The target is a DUF465 domain-containing protein from Microvirga.

Target sequence: MSTHVDYQPVQSASGPRRIYSPDLLPHMQSLLAEIADLDCALEKDLQATKNSSYSEAHKSELIQELKRRHRERHTPIAMELAALEKKVAQELQL

Starting nanobody: QVQLVESGGGLVQAGGSLRLSCAASGSSFIPFLAGWYRQAPGKQRELVAAITLSGIAVYADSVKGRFTLSRDNAKNTVYLQMNSLKPEDTAVYYCNVNYYQPYWGQGTQVTVSS

Predicted starting complex, target first:
């Protein structure tokens, strides 16, 4: 598999380099990209709703529905990312 | 209620540097994920860099080697060091943190002149 993302050493000018498992970094990057897409899409839709000509009551209903749909999609991805983060933290404590 | 306070944007010549800061105020929570996004006129908001609680950072290909993301969890602050700036880096830069849901800053303008 070619590396589309740099091998990620520790971001420290004076510290030793840290080497992450190749499988963990690409998976975390994929989940980060998914979260980024969902977050950007929600913000776009919220701004469109706030700028619309709908009544304030209708805007409130739409905003709540947008946030609900986002949470449904976002939560499983964020939980998977959090689980990977715990795995990395545990390996660093070895 | 979480407020994100961004600073460090401005006007700079190509080849120059800027350091962006984003501090979360009014809360003791430490976000699992924090980062920076940017939006140029007429374009979609895009991820620039993100950093996890343990310090794993990822970067967009267009900024690798030029930008460095770091976080100070004691101050609940994220920093973006931007070096070798190019005119195509011109955008509004938004701080983003995630803790069960996204939180956005209001954005800070970065303008890179030739």

All structures and outcomes here are computed rather than measured, so any effect on binding is a prediction that may be mistaken.

Round one applies p.Val58Ala and p.Pro102Trp (numbered sequentially along the chain) to the starting nanobody, our first template, and the pair underperforms it badly in silico. Val58 in CDR2 rests on target Leu32, and Pro102 in CDR3 on target Asp39 and His70. The variant has no reliable pose. Shrinking one contact while crowding another could explain that, but the edits cannot be separated.

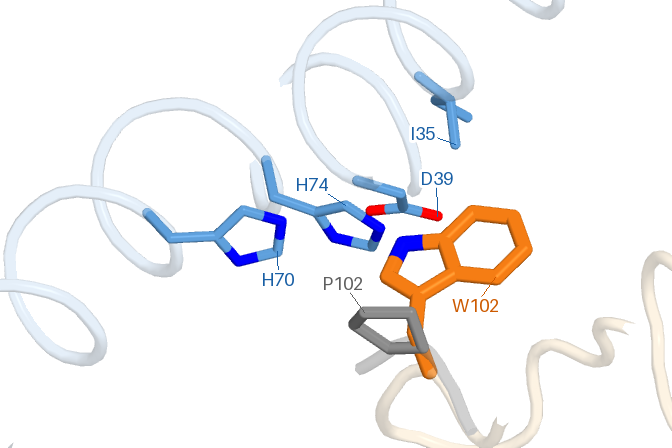
The p.Pro102Trp variant is laid onto the earlier pose near target Asp39 and His70, with the old side chain gray, the new one orange and target residues blue. Throughout, dashed lines are the polar contacts of just the one model drawn; some don't hold up in repeat predictions, and the text doesn't count them.

Round two, p.Gly55Met with p.Tyr59Arg, underperforms the template in silico. In CDR2, Gly55 has no consistent target contact and Tyr59 only grazes target Gln8. The variant cannot be placed with confidence, and such sparse contacts do not explain why.

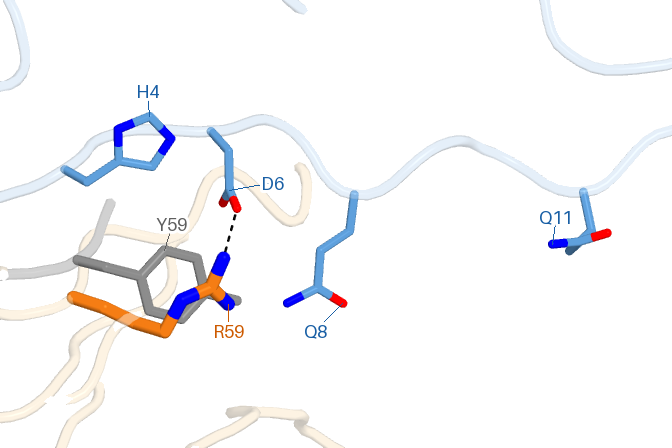
The p.Tyr59Arg edit is shown with target His4, Asp6, Gln8 and Gln11.

With p.Tyr59Glu and p.Tyr100Asn, round three also underperforms in silico. Tyr100 in CDR3 only brushes target Arg71 and His74, yet the pose again becomes uncertain. Both charges have now fared poorly at binder position 59, so its aromatic ring may be useful, though neither was tried alone.

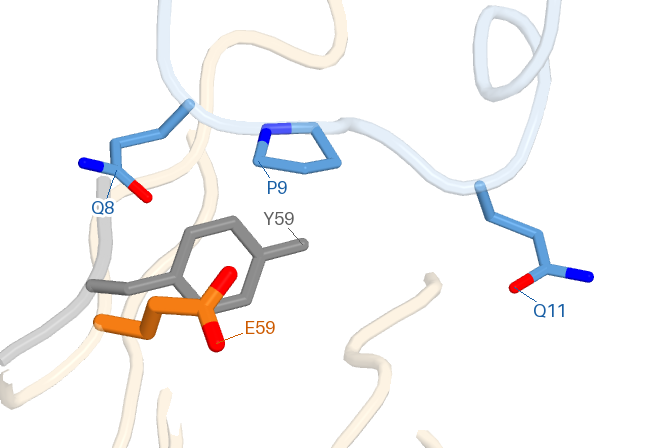
Target Gln8, Pro9 and Gln11 appear beside p.Tyr59Glu.

Round four combines p.Ala57Thr and p.Asn98Ser, and the result outperforms the template in silico. Ala57 in CDR2 hardly reaches target Gln8, whereas Thr57 makes a backbone hydrogen bond with target Gln29. In CDR3, the shorter Ser98 keeps asparagine's hydrogen bonds to target Asp39 and His74. Binder Gln44, Ala50 and Thr52 gain packing on target Lys44, Leu32 and Leu81 respectively, while binder Ile56 leaves target Tyr20. This suggests a resettled interface, and both edits enter the template.

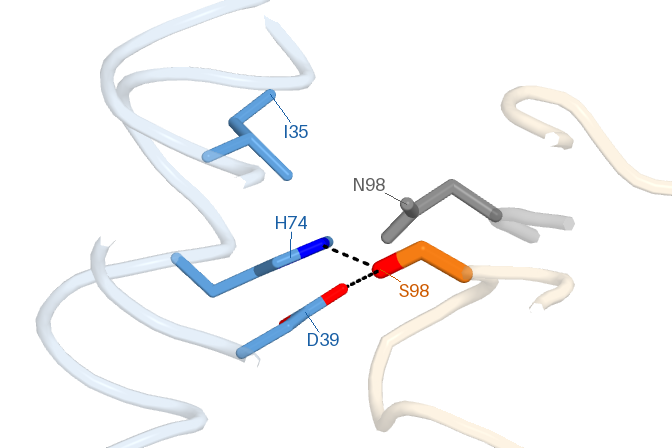
The p.Asn98Ser edit is shown among target Ile35, Asp39 and His74.

Next come p.Leu33Ser and p.Tyr100Gly, which together outperform in silico and are carried forward. Leu33 in CDR1 packs against target Leu32 and Ile35, which Ser33 merely skims. Gly100 stays as loosely engaged as the tyrosine, near target His70, Arg71 and His74. The contacts do not explain the gain, although less bulk might let the loops settle more easily.

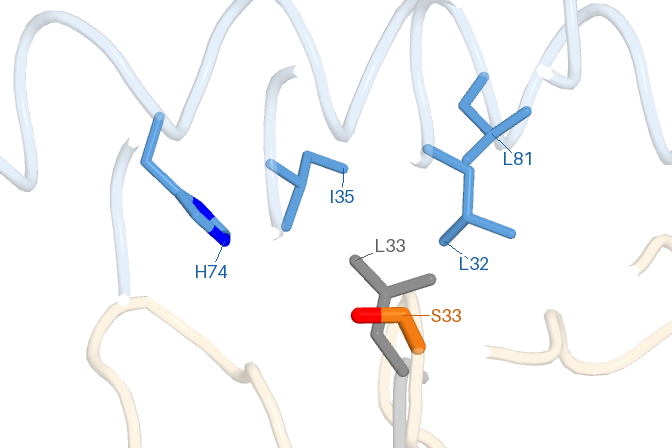
Target Leu32, Ile35, His74 and Leu81 surround p.Leu33Ser.

Round six pairs p.Ile51Tyr with p.Ser54Lys in CDR2 and underperforms by a wide margin in silico. In the template, Ile51 scarcely meets target Leu32, and Ser54 hydrogen-bonds to target Glu85. Lysine might seem a natural partner for glutamate, but no dependable pose emerges. Either larger side chain could be disturbing the loop.

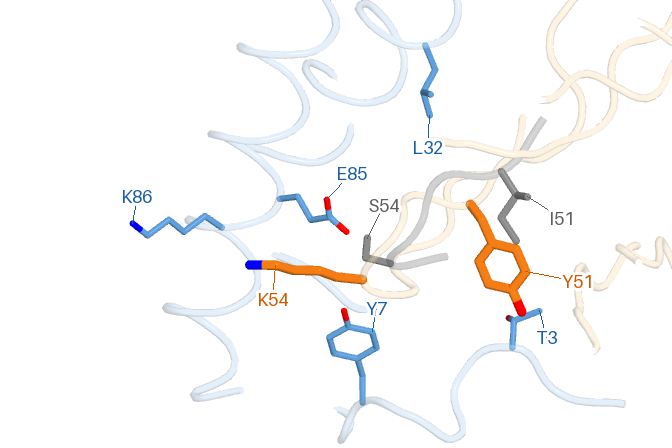
The p.Ser54Lys and p.Ile51Tyr edits are shown with target residues including Leu32, Glu85 and Lys86.

The trio p.Leu53Val, p.Ser98Leu and p.Pro102Leu underperforms heavily in silico in round seven, with no trustworthy pose. Leu53 in CDR2 has only a glancing contact with target Glu85, but the other positions are well engaged. A leucine side chain cannot make Ser98's hydrogen bonds to target Asp39 and His74, and replacing Pro102 removes a rigid ring seated on target Asp39, Leu42 and His70. Either loss could contribute.

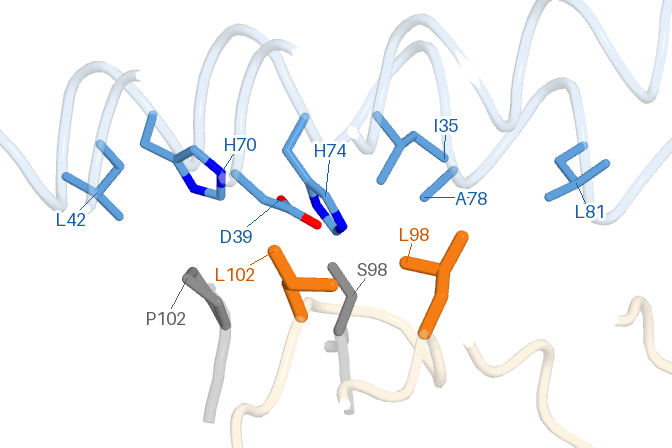
The p.Pro102Leu and p.Ser98Leu edits appear with target residues including Asp39, Leu42, His70 and His74.

Round eight tries p.Ser54Asn and p.Pro102Tyr, which strongly underperform in silico. Both add bulk at existing contacts, Ser54 against target Glu85 and Pro102 against target Asp39, Leu42 and His70. Crowding is plausible, but the variant's position is too uncertain to show it.

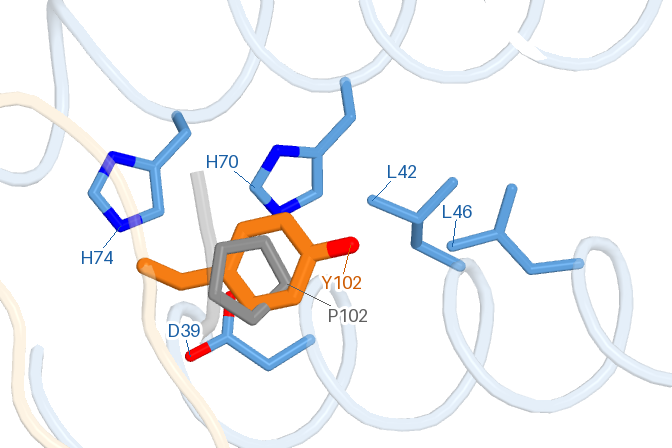
The p.Pro102Tyr edit is shown with target Asp39, Leu42, Leu46, His70 and His74.

On its own, p.Thr52Ser outperforms in silico in round nine and joins the template. This CDR2 residue keeps its hydrogen bond to target Glu85 and its packing on target Leu32, while giving up packing on target Leu81 and Glu85. Binder Asn96 gains a hydrogen bond to target Asp39. The hydroxyl appears to be the useful part, and dropping the methyl may ease the fit.

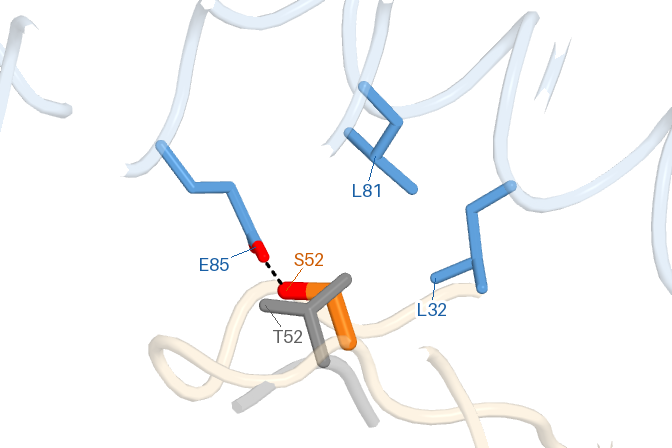
Target Leu32, Leu81 and Glu85 are drawn around p.Thr52Ser.

Round ten, p.Phe32Leu plus p.Ile56Val, roughly matches the template in silico and is not kept. In CDR1, leucine retains phenylalanine's packing on target Ala78 and Ala82 and adds target Leu81. Val56 holds target Leu25 and Met28, trading target Tyr7 for Gln29 and Leu32. Binder Ser54 stops packing on target Glu85, and binder Asn96 loses its bond to target Asp39. Both edited sites seem to accept a smaller hydrophobic residue.

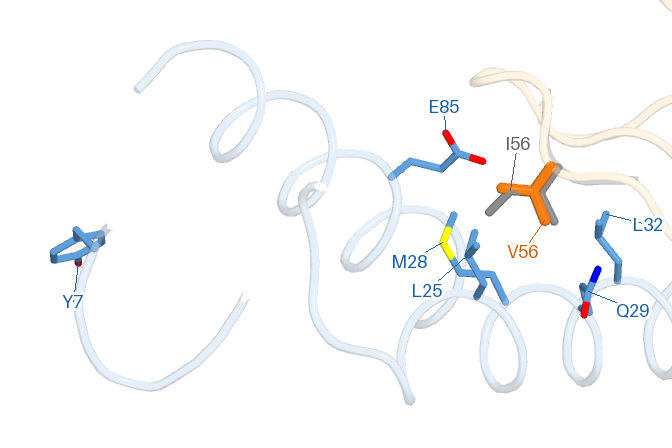
The p.Ile56Val edit is shown with target residues including Leu25, Met28, Gln29 and Leu32.

In round eleven, p.Pro31Ile makes no real difference in silico, and the template stands. Neither residue at this CDR1 position touches the target consistently, which probably accounts for the tolerance.

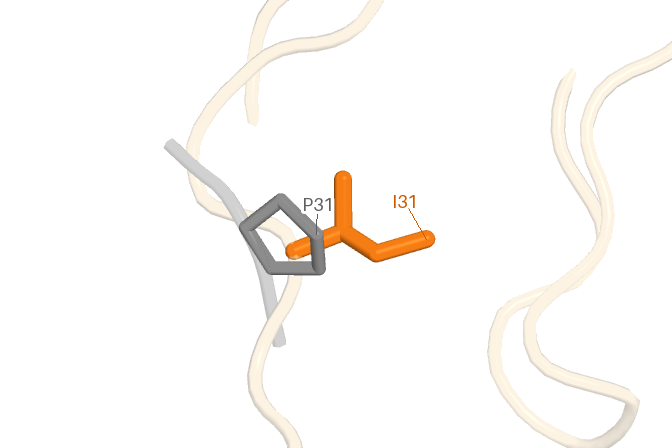
The p.Pro31Ile edit is shown, with no target residue close enough to draw.

Round twelve brings p.Leu53Ala, p.Ser54Gly and p.Gln101Asp, a set that outperforms in silico and becomes the template. Ala53, like leucine, only grazes target Glu85. Gly54 gives up serine's side-chain hydrogen bond and packing with that glutamate but keeps the backbone bond. In CDR3, Gln101 lightly touches target His70 and Arg71, whereas Asp101 forms a salt bridge with Arg71. That charge pairing is an attractive explanation, though the credit belongs to the set.

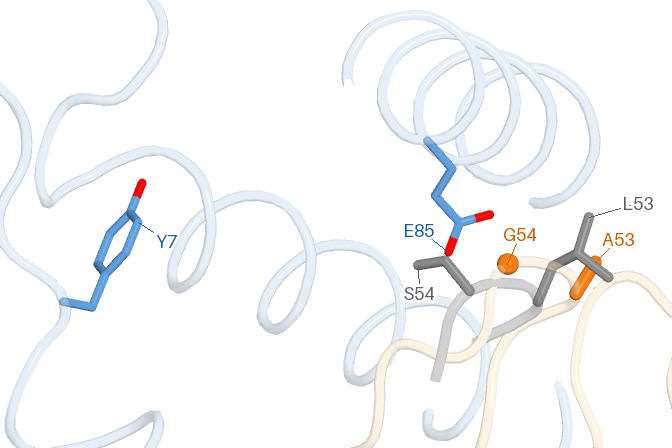
The p.Ser54Gly and p.Leu53Ala edits appear with target Tyr7 and Glu85.

With p.Ile51Leu and p.Ser98Arg, round thirteen underperforms severely in silico. Position 51 remains at the fringe of target Leu32. In place of serine's hydrogen bonds, Arg98 forms a salt bridge with target Asp39, hydrogen-bonds to target His70 and His74, and packs on His74. However, binder Asp101 loses its bridge to target Arg71 and binder Pro102 slips off target Leu42, so the long side chain may be displacing its neighbors.

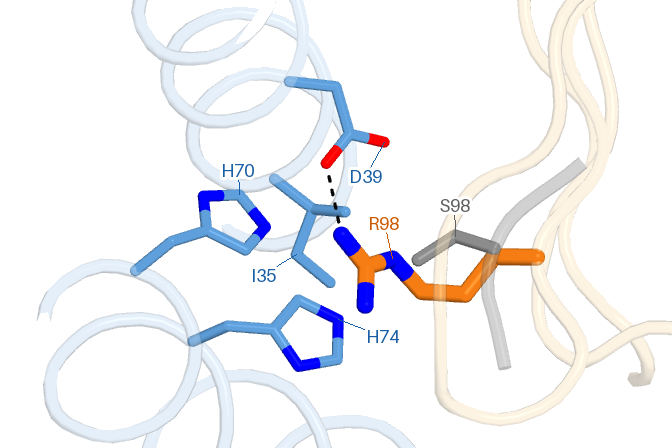
The p.Ser98Arg edit is shown among target Ile35, Asp39, His70 and His74.

Round fourteen groups p.Phe29Ser, p.Pro31Ile and p.Ile56Val, and finishes about level in silico, so none is adopted. CDR1 positions 29 and 31 lack steady target contacts before and after. Val56 keeps target Met28 and Gln29 but loses Leu25 and Glu85. Binder Phe32 picks up target Ile35, while binder Ser98 loses its bonds to target Asp39 and His74. The contacts do not explain why this costs so little.

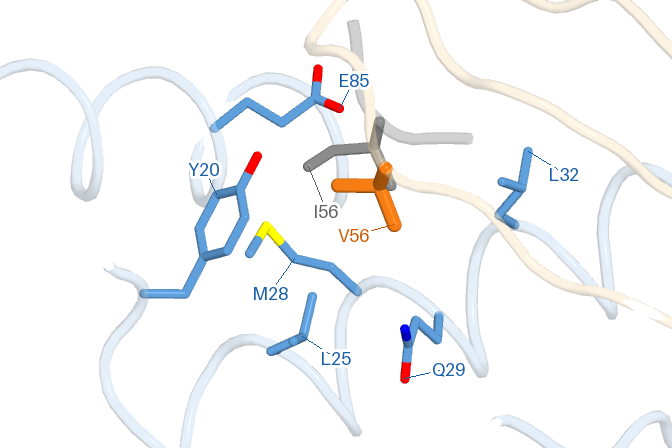
Target residues including Leu25, Met28, Gln29 and Glu85 are drawn near p.Ile56Val.

Round fifteen tests p.Ser98Arg alone, and it underperforms in silico. Arginine again turns serine's hydrogen bond with target Asp39 into a salt bridge, and both bonds to and packs on target His74. With the edit isolated, the likeliest reading is that this site prefers a compact polar residue, even over one of complementary charge.

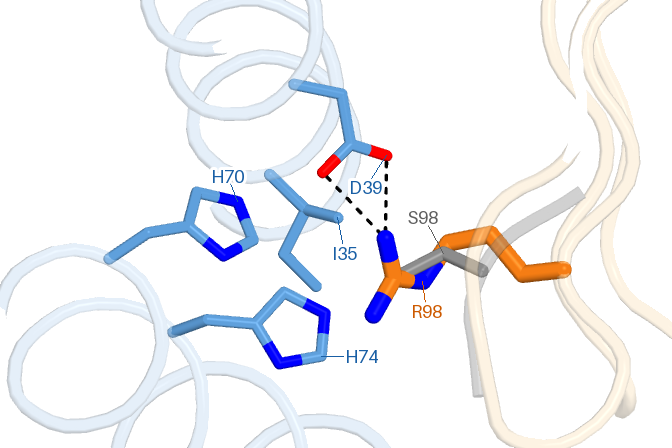
Target Ile35, Asp39, His70 and His74 surround p.Ser98Arg.

For p.Phe32Leu with p.Ser98Asn, round sixteen gives an approximate tie in silico, leaving the template unchanged. Binder Phe32 now lies against target His74, Ala78 and Met79, while leucine only brushes the first two. Asn98 preserves the hydrogen bonds to target Asp39 and His74 and adds packing on His74. Asparagine thus looks acceptable too, a reason not to credit round four to serine alone.

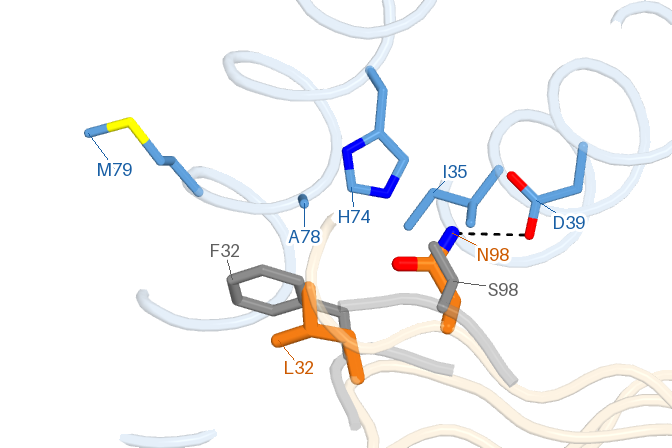
The p.Ser98Asn and p.Phe32Leu edits are shown with target Ile35, Asp39, His74, Ala78 and Met79.

Round seventeen, p.Ile51Val with p.Pro102Tyr, underperforms in silico. Val51 remains marginal to target Leu32, and Tyr102 covers target Asp39, Leu42 and His70 as proline does. In the framework, however, binder Tyr37 loses its hydrogen bond to the backbone of target Ala36, and binder Trp104 leaves target Cys40. The bigger ring may be shifting the binder, though Val51 could also contribute.

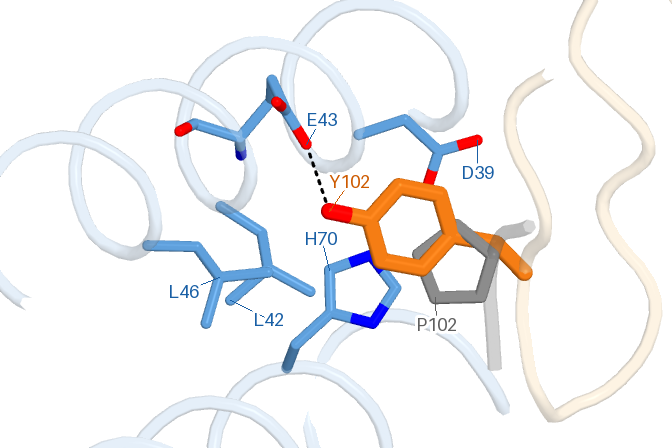
The p.Pro102Tyr edit appears with target Asp39, Leu42, Glu43, Leu46 and His70.

The best design overall is the round twelve template, which far outperforms the starting nanobody in silico and has a confidently modelled interface. It carries p.Leu33Ser, p.Thr52Ser, p.Leu53Ala, p.Ser54Gly, p.Ala57Thr, p.Asn98Ser, p.Tyr100Gly and p.Gln101Asp.

Final sequence: QVQLVESGGGLVQAGGSLRLSCAASGSSFIPFSAGWYRQAPGKQRELVAAISAGGITVYADSVKGRFTLSRDNAKNTVYLQMNSLKPEDTAVYYCNVSYGDPYWGQGTQVTVSS

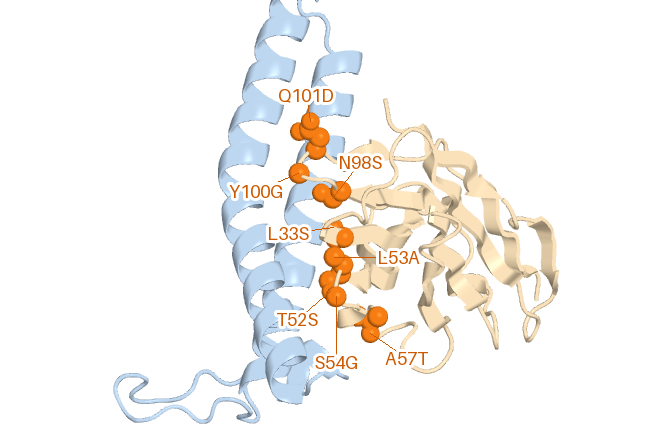
The whole final complex shows the target in pale blue, the binder in pale orange and side chains that differ from the start as orange spheres.

For this helical target, the predictions favor compact polar residues beside hydrophobic packing. In CDR2, that means Ser52 and the Gly54 backbone bonding to target Glu85, Thr57 making a backbone bond with target Gln29, and Ala50, Ile56 and Val58 covering the patch around target Leu25, Met28 and Leu32. In CDR3, they favor serine or asparagine at 98 for target Asp39 and His74, an acid at 101 facing target Arg71, and Pro102 against target Asp39, Leu42 and His70. Binder position 32 takes phenylalanine or leucine near target Ala78, while framework Tyr37, Arg45, Leu47 and Trp104 line the target helix from Ala36 to Glu43.

The clearest thing to avoid is arginine at binder position 98. Leucine there, larger residues at 54, charges at 59 and replacements for Ile51 or Pro102 are also disfavored, though only ever tested alongside other edits. Throughout, the predictions tend to reward trimming a side chain over enlarging it to reach more of the target.